# Nanobody variants at a loop-rich site on a copper binding protein

A surface that mixes carboxylates with exposed hydrophobic groups poses a chemical problem: a binder must cover the nonpolar parts without stranding charges away from water. The site examined here is such a surface, formed mostly by loops of a plastocyanin/azurin family copper binding protein from Campylobacterota. All structures and outcomes are computed, and none has been confirmed by experiment.

Target sequence: MKKRVSLLLATAAIAASVYAKDYVVVQKNKSFNPNHLKVKVGDRIIFKNDDGFAHNAFSDSEADEFDIGMQKPGQDVAVTMKKPGKVEVECAIHPNMHLTIEVEK

Starting nanobody sequence: QLQLVESGGGLVQAGGSLRLSCTASGSTFIMGWFRQGPGKEREFVASIMIHADKIYYVDSVKGRFTISRDNAKNTLYLQMNSLKSEDTAVYYCAARQQIGGIATWHWGKGTRVTVSS

Computed backbone of the complex, before any changes:
């Protein structure tokens, strides 16, 4: 059992996994829900396509750049937040879909 | 104000080809094609993310349609080959512009494509 030693030895990598939390963002009716999140570096955003057509989620924000690609109906895609800052997420397929993620250290 | 002007629509027989053009009056970050068929909602066809050099297609047009861009002319193209009757629609050019951290989407007025059997 490495209860106390494991916490000490894993401060760089395993501490991030101990603190990591998953946040579900549902894409339905051409909207993100929630459309605003406050998370920490290392947390995952799980984009869940709950519409009958394809979606996307991308960010060209300096804090976290990503593009999950074409997301088929029912497909879940996770993205890990890597840098603190404000992350603006959009759908490359449907204009006016917008999510703001505030990523804290 | 960003303006988008489409051209190249028309009447074509099934199996034929058309090339659509869309000229933008200013800089854009994403450009794409959408279409609205009779009695249907507007649907995504293809897009290009200009600075990321990424291209997306709806599954029903893959292998038949090719999106491309001429940066010098600020013009987006859609080469449509092996056209089918279900491709009949008004085709709209759309572009995402980001100015001062604010992103807005702009739409052209559309160009009609009719595919006859």
């Amino acid at each position: 059992m490495k209860k106390r030693v494991s916490l000490l030895l894993a401060t760089a990598a395993i501490a991030a996994s101990v603190y990591a939390k998953d946040y579900v963002v549902v894409q339905k009716n051409k909207s993100f829900n929630p459309n605003h999140l406050k998370v920490k570096v290392g947390d995952r955003i799980i984009f869940k396509n709950d519409d009958g057509f394809a979606h996307n989620a991308f960010s060209d924000s300096e804090a976290d750049e990503f593009d999950i690609g074409m997301q088929k109906p029912g497909q879940d895609v996770a993205v890990t937040m890597k840098k603190p800052g404000k992350v603006e997420v959009e759908c490359a397929i449907h204009p006016n879909m917008h999510l703001t993620i505030e990523v804290e250290k | 104000q960003l303006q988008l002007v489409e051209s190249g629509g028309g009447l074509v027989q099934a199996g034929g080809s058309l090339r659509l053009s869309c000229t933008a009056s200013g800089s854009t970050f994403i450009m794409g094609w959408f279409r609205q068929g009779p009695g249907k909602e507007r649907e995504f066809v293809a897009s290009i993310m200009i600075h990321a050099d990424k291209i997306y297609y709806v599954d029903s047009v893959k292998g038949r349609f090719t999106i491309s861009r001429d940066n010098a002319k600020n013009t987006l193209y859609l080469q449509m080959n092996s056209l089918k009757s279900e491709d009949t629609a008004v085709y709209y050019c759309a572009a995402r512009q980001q100015i001062g951290g604010i992103a807005t989407w702009h739409w052209g007025k559309g160009t009609r494509v009719t595919v006859s059997s």

Numbering is sequential along each chain and follows no antibody scheme. Each round edits the template, meaning the best design so far, and is judged against it. Residues belong to the binder unless marked as the target's.

## The surface around target F58, D60 and D67

Round 1 makes the edit F29T, replacing a phenylalanine that only grazes target D60. The calculation strongly favors it, and the variant becomes the template. T29 has no persistent partner on the target, but neighboring I30, already against target F58, now also reaches target A92. Removing the bulky ring may let this loop settle better, although the contacts hardly explain so large a gain.

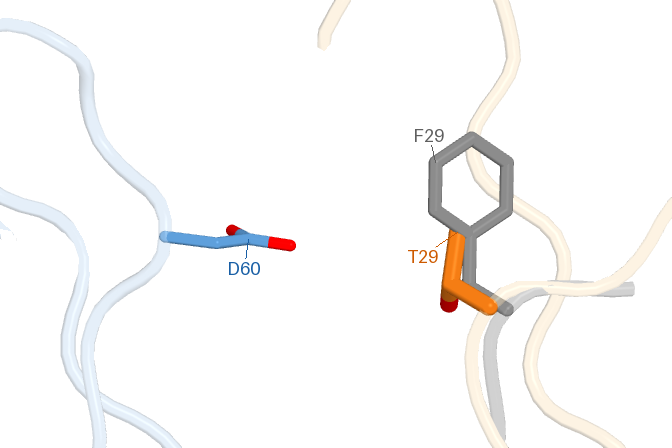
F29T near target D60, with the old side chain in gray, the new one in orange and target residues in blue. Each close-up shows one of several predicted models, with close polar atoms joined by dashes; some don't hold up in repeat predictions, and the text doesn't count them.

Round 2 combines Y56F and R96G. Y56 hydrogen bonds to target D67 and lies against target G69, M70 and A92, while R96 rests on target F58 and forms salt bridges with target D60 and E90. The pair is predicted to impair binding severely and is dropped. The nanobody cannot be placed reliably on the target. Loss of polar partners for the acidic residues is a plausible cause, but the effects of the two edits cannot be separated.

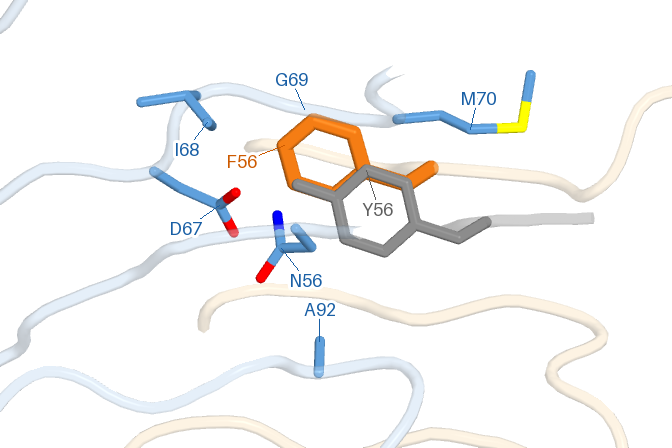
Y56F with target N56, D67, I68, G69, M70 and A92.

In round 3, I30F enlarges the side chain that touches target F58 and A92. The variant is inferior by the score, so isoleucine stays. F30 keeps the contact with target A92 but loses target F58, suggesting that a rigid ring fits this space less well than a smaller, branched group.

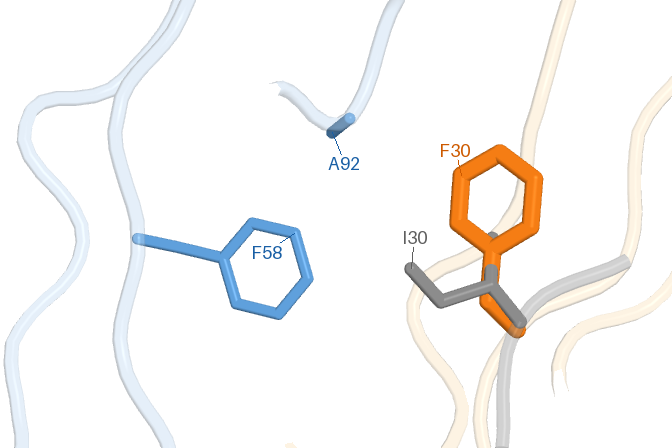
I30F beside target F58 and A92.

Round 4 pairs Y56D with R96H, changing the tyrosine bonded to target D67 and the arginine that bridges target D60 and E90. The calculation heavily disfavors the combination, and the template stands. No dependable binding geometry emerges. Aspartate may repel target D67, and histidine is shorter than arginine and mostly neutral, so either edit could contribute.

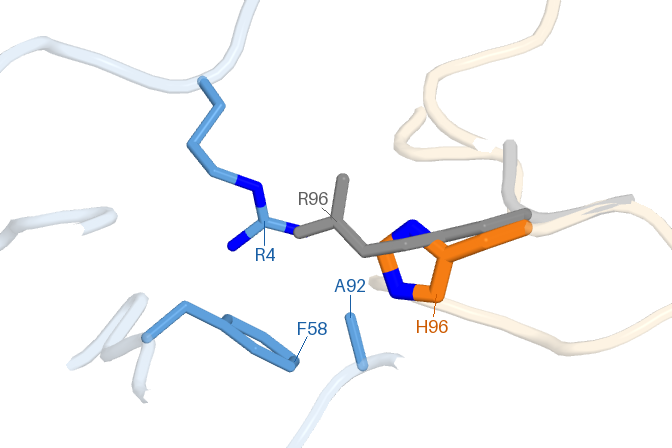
R96H with target R4, F58 and A92, the previous binder superimposed on the new pose.

Round 5 tests K54Y at a lysine that leans on target D67. This edit is predicted to impair binding and is not kept. Tyrosine still touches the same aspartate, so the likely loss is electrostatic: a neutral ring supplies contact but no positive charge beside the carboxylate.

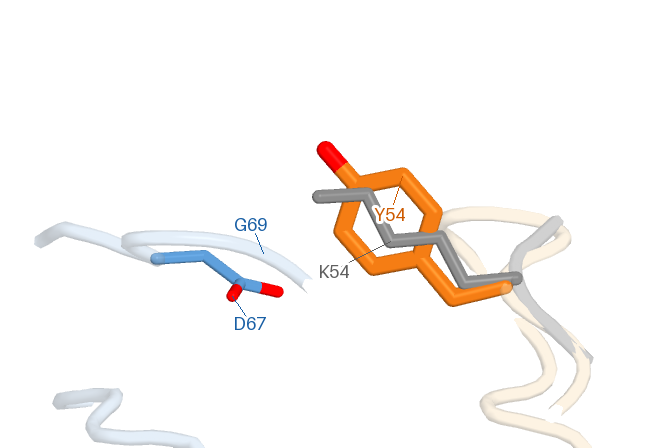
K54Y near target D67 and G69, the previous binder overlaid on the new pose.

Round 6 introduces I30V and Y56M together. I30 contacts target F58 and A92, and Y56 spans target G69, M70 and A92 while bonding to target D67. The result is superior by the score, and both edits enter the template. V30 retains target F58, and M56 lies along target N56, G69 and M70. Neither touches target A92, and the hydrogen bond is gone. Flexible methionine may follow this surface better than a flat ring, though the gain cannot be assigned to either edit alone.

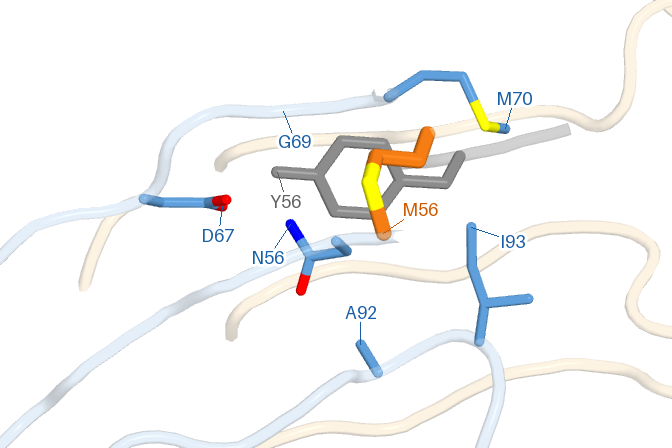
Y56M among target N56, D67, G69, M70, A92 and I93.

In round 7, R96I alone replaces the arginine that lies on target F58 and pairs with target D60 and E90. Predicted binding is greatly impaired, and R96 is retained. The modelled complex is too uncertain for its contacts to be read. This single edit isolates the importance of position 96, probably because isoleucine offers the carboxylates neither a countercharge nor hydrogen bonds.

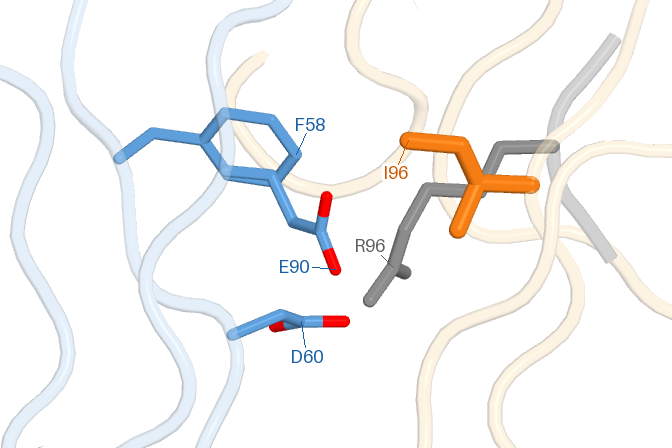
R96I with target F58, D60 and E90.

## The target loop from S59 to D67

Round 8 makes the edit A52F, at an alanine with no lasting contact with the target. The calculation favors the change, which is carried forward. F52 lies across target S59, E65, F66 and D67. In addition, M49 gains contact with target A92, and H51 with target E65. The ring appears to fill space that a methyl group cannot span, and it may steady its neighbors as well.

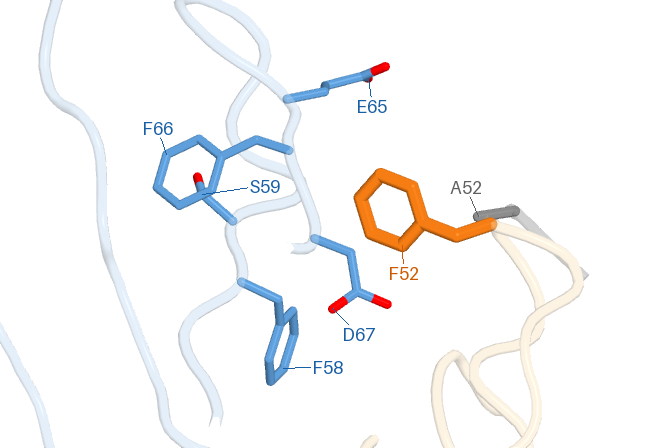
A52F with target F58, S59, E65, F66 and D67.

Round 9 examines H51N, where histidine touches target E65 and hydrogen bonds to it. The score is essentially unchanged, and the template keeps H51. Asparagine loses that bond and merely brushes target D60. The bond therefore seems to add little, perhaps because water serves the glutamate about as well.

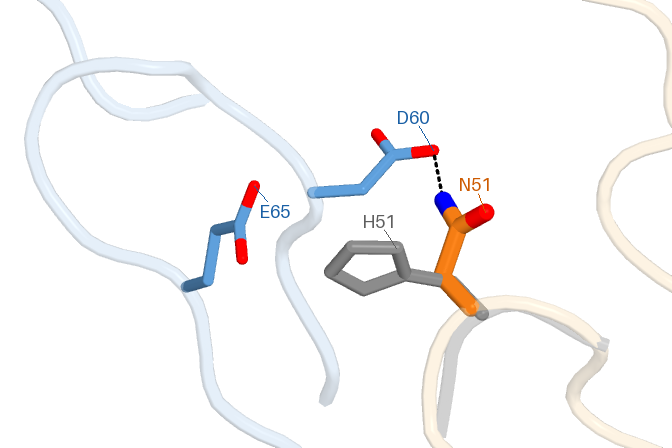
H51N near target D60 and E65.

Round 10 combines H51F and F52L, altering both the histidine bonded to target E65 and the ring that covers target S59 and E65 through D67. The calculation has no clear preference, so neither edit is adopted. F51 meets target F58, S59 and D60, while L52 reaches only target F66 and D67, and M49 loses target A92. New contact at position 51 may offset reduced coverage at position 52, although the edits are not tested separately.

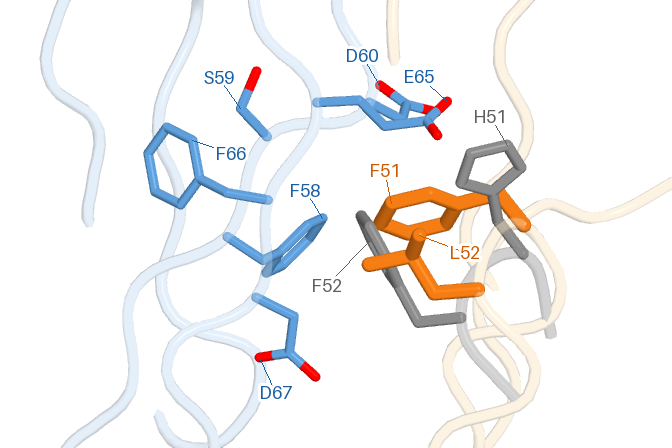
H51F and F52L with target F58, S59, D60, E65, F66 and D67.

In round 11, F52V shortens the side chain lying over target S59, E65, F66 and D67. The variant is inferior by the score and is set aside. Valine makes no stable contact, and the contacts of M49 with target A92 and H51 with target E65 both disappear. As with alanine, the side chain is probably too short to reach the loop, so hydrophobic character alone seems insufficient.

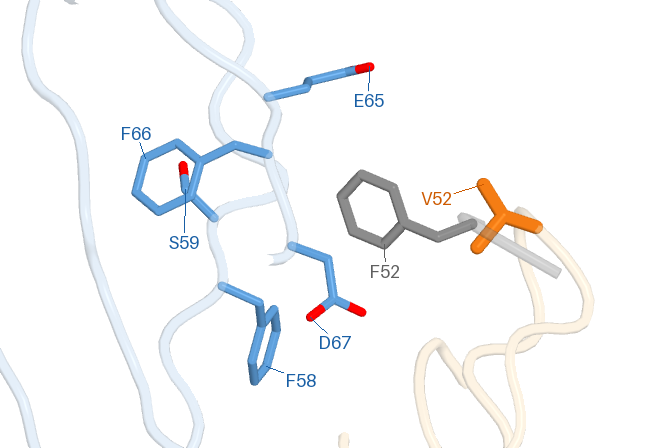
F52V beside target F58, S59, E65, F66 and D67.

## The target's acidic residues and their nonpolar neighbors

Round 12 joins Q98H to W105L. Q98 has only marginal contact with target D60, whereas W105 hydrogen bonds to target E90 and sits against target A92 and P95. The pair is strongly disfavored by the calculation and is discarded. Of those three partners, L105 keeps only target P95. H98 and T29 both form hydrogen bonds to target D60, and F44 takes over from M49 in touching target A92. The new bonds may fail to repay the loss of the indole, which combines a broad face with a hydrogen bond donor, but Q98H could share the blame.

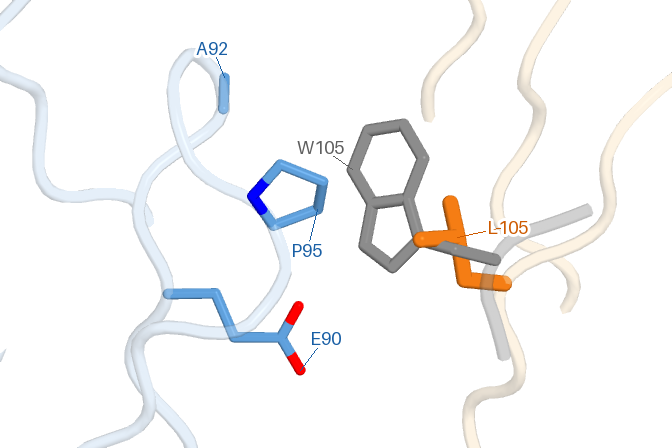
W105L with target E90, A92 and P95.

Round 13 tests M56K at the methionine lying along target N56, G69 and M70. The edit is predicted to impair binding sharply, and methionine remains. Lysine keeps these neighbors and even adds a salt bridge to target D67, but M49 loses target A92 and H51 loses target E65. Drawing a charged group out of water here may cost more than the ion pair returns.

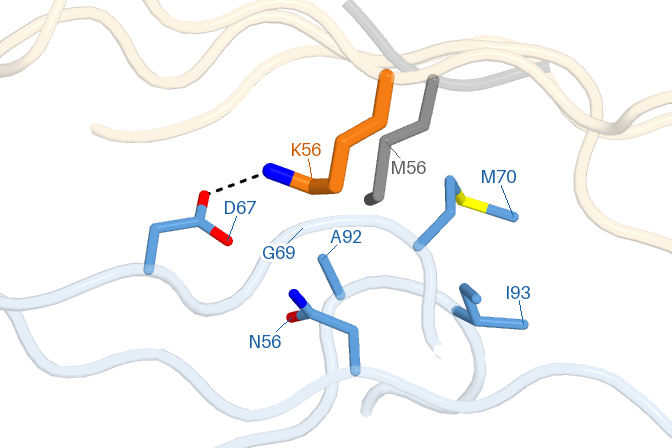
M56K among target N56, D67, G69, M70, A92 and I93.

Round 14 combines R96H with A103F. The arginine engages target F58, D60 and E90, and the alanine only skims target E90. By the score the variant is inferior, leaving the template unchanged. H96 keeps the same partners, with hydrogen bonds in place of salt bridges, and F103 meets target D60 and E88. T29 gains a bond to target D60, and F44 replaces M49 at target A92. Meanwhile, E41 loses its salt bridge to target K30, and F52 loses target D67. Histidine may be a partial substitute for arginine in this setting, though the accompanying edit clouds that reading.

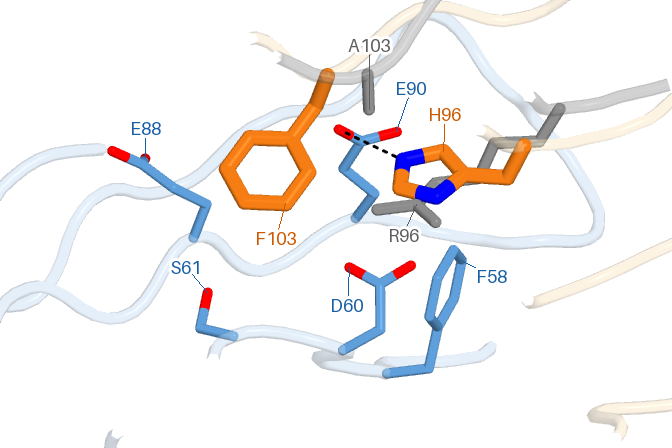
R96H and A103F with target F58, D60, S61, E88 and E90.

Round 15 applies K54I and M56Y. In this template, K54 touches target D67 and hydrogen bonds to its backbone, while M56 contacts target N56, G69 and M70. The calculation disfavors the pair by a wide margin, and neither edit is kept. I54 still touches target D67 but cannot make the lysine's bond. Y56 bonds to target D67 and the backbone of target G69 and keeps target M70, but gives up target N56. The outcome is consistent with the earlier preference for lysine at 54 and a possible preference for methionine at 56, without showing which matters more.

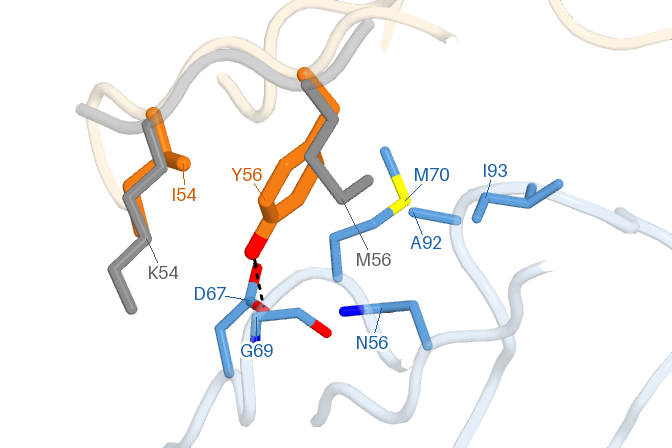
K54I and M56Y with target N56, D67, G69, M70, A92 and I93.

In round 16, H51Y replaces the histidine bonded to target E65. Predicted binding stays about level, and H51 is kept. Tyrosine preserves the hydrogen bond and adds contact with target D60. Together with the asparagine and phenylalanine variants, this suggests that position 51 tolerates a range of sizes and polarities.

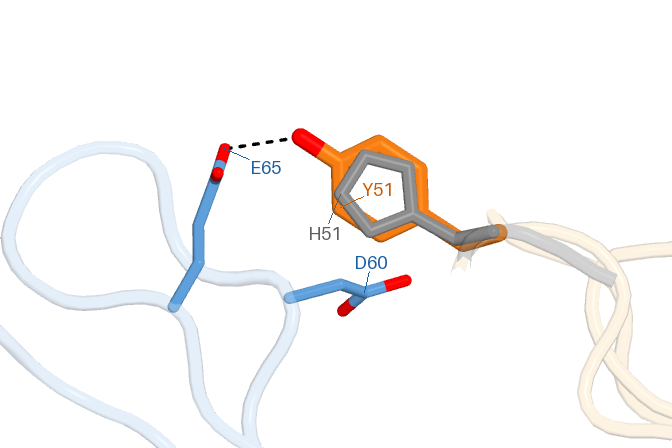
H51Y near target D60 and E65.

Round 17 pairs R96T with Q98D, changing the arginine that bridges target D60 and E90 and a glutamine at the fringe of target D60. The variant is far inferior by the score and is not adopted. The prediction yields no trustworthy arrangement of the two proteins. Removing a positive charge while adding a negative one probably sets this loop against the acidic patch, although the loss of arginine might suffice by itself.

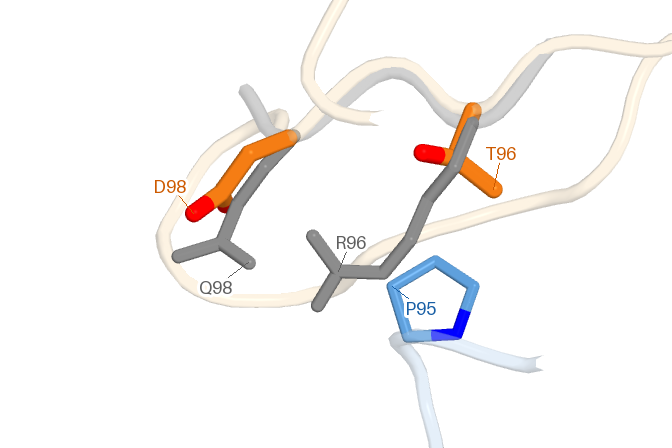
R96T and Q98D with target P95, the previous binder superimposed on the new pose.

## The interface as a whole

The best design is the template established in round 8, which carries F29T, I30V, A52F and Y56M. It is far superior to the starting nanobody by the score, and its interface is predicted with confidence.

Its sequence is: QLQLVESGGGLVQAGGSLRLSCTASGSTTVMGWFRQGPGKEREFVASIMIHFDKIMYVDSVKGRFTISRDNAKNTLYLQMNSLKSEDTAVYYCAARQQIGGIATWHWGKGTRVTVSS

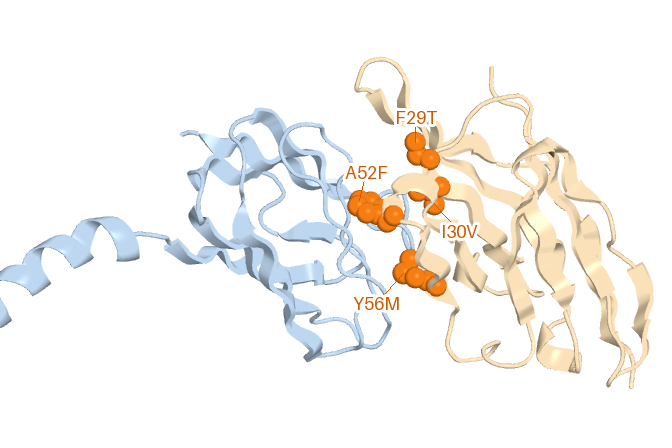
The complete complex, with the target in pale blue, the binder in pale orange and side chains that differ from the start as orange spheres.

The predictions favor positive charge at particular places on this target. The clearest case is arginine at 96, which pairs with target D60 and E90 while resting on target F58. Lysine is preferred at 54, beside target D67. W105 links target E90 to the nonpolar target residues A92 and P95 and appears worth keeping, although it is changed only alongside another edit.

Around these residues, the calculation favors uncharged side chains of suitable size: a large hydrophobic group such as phenylalanine at 52, a compact branched one at 30, threonine over phenylalanine at 29, and probably methionine at 56. Position 51 is permissive. F34, F44, M49 and W107 add nonpolar contact, and E41 pairs with target K30, but their contributions are untested.

The predictions argue against replacing R96, placing a charge at 56, shrinking 52 to valine or alanine, and putting aromatic rings at 29, 30 or 54. An added hydrogen bond or salt bridge is an unreliable guide at this site, since several variants gain one and are still predicted to bind less well.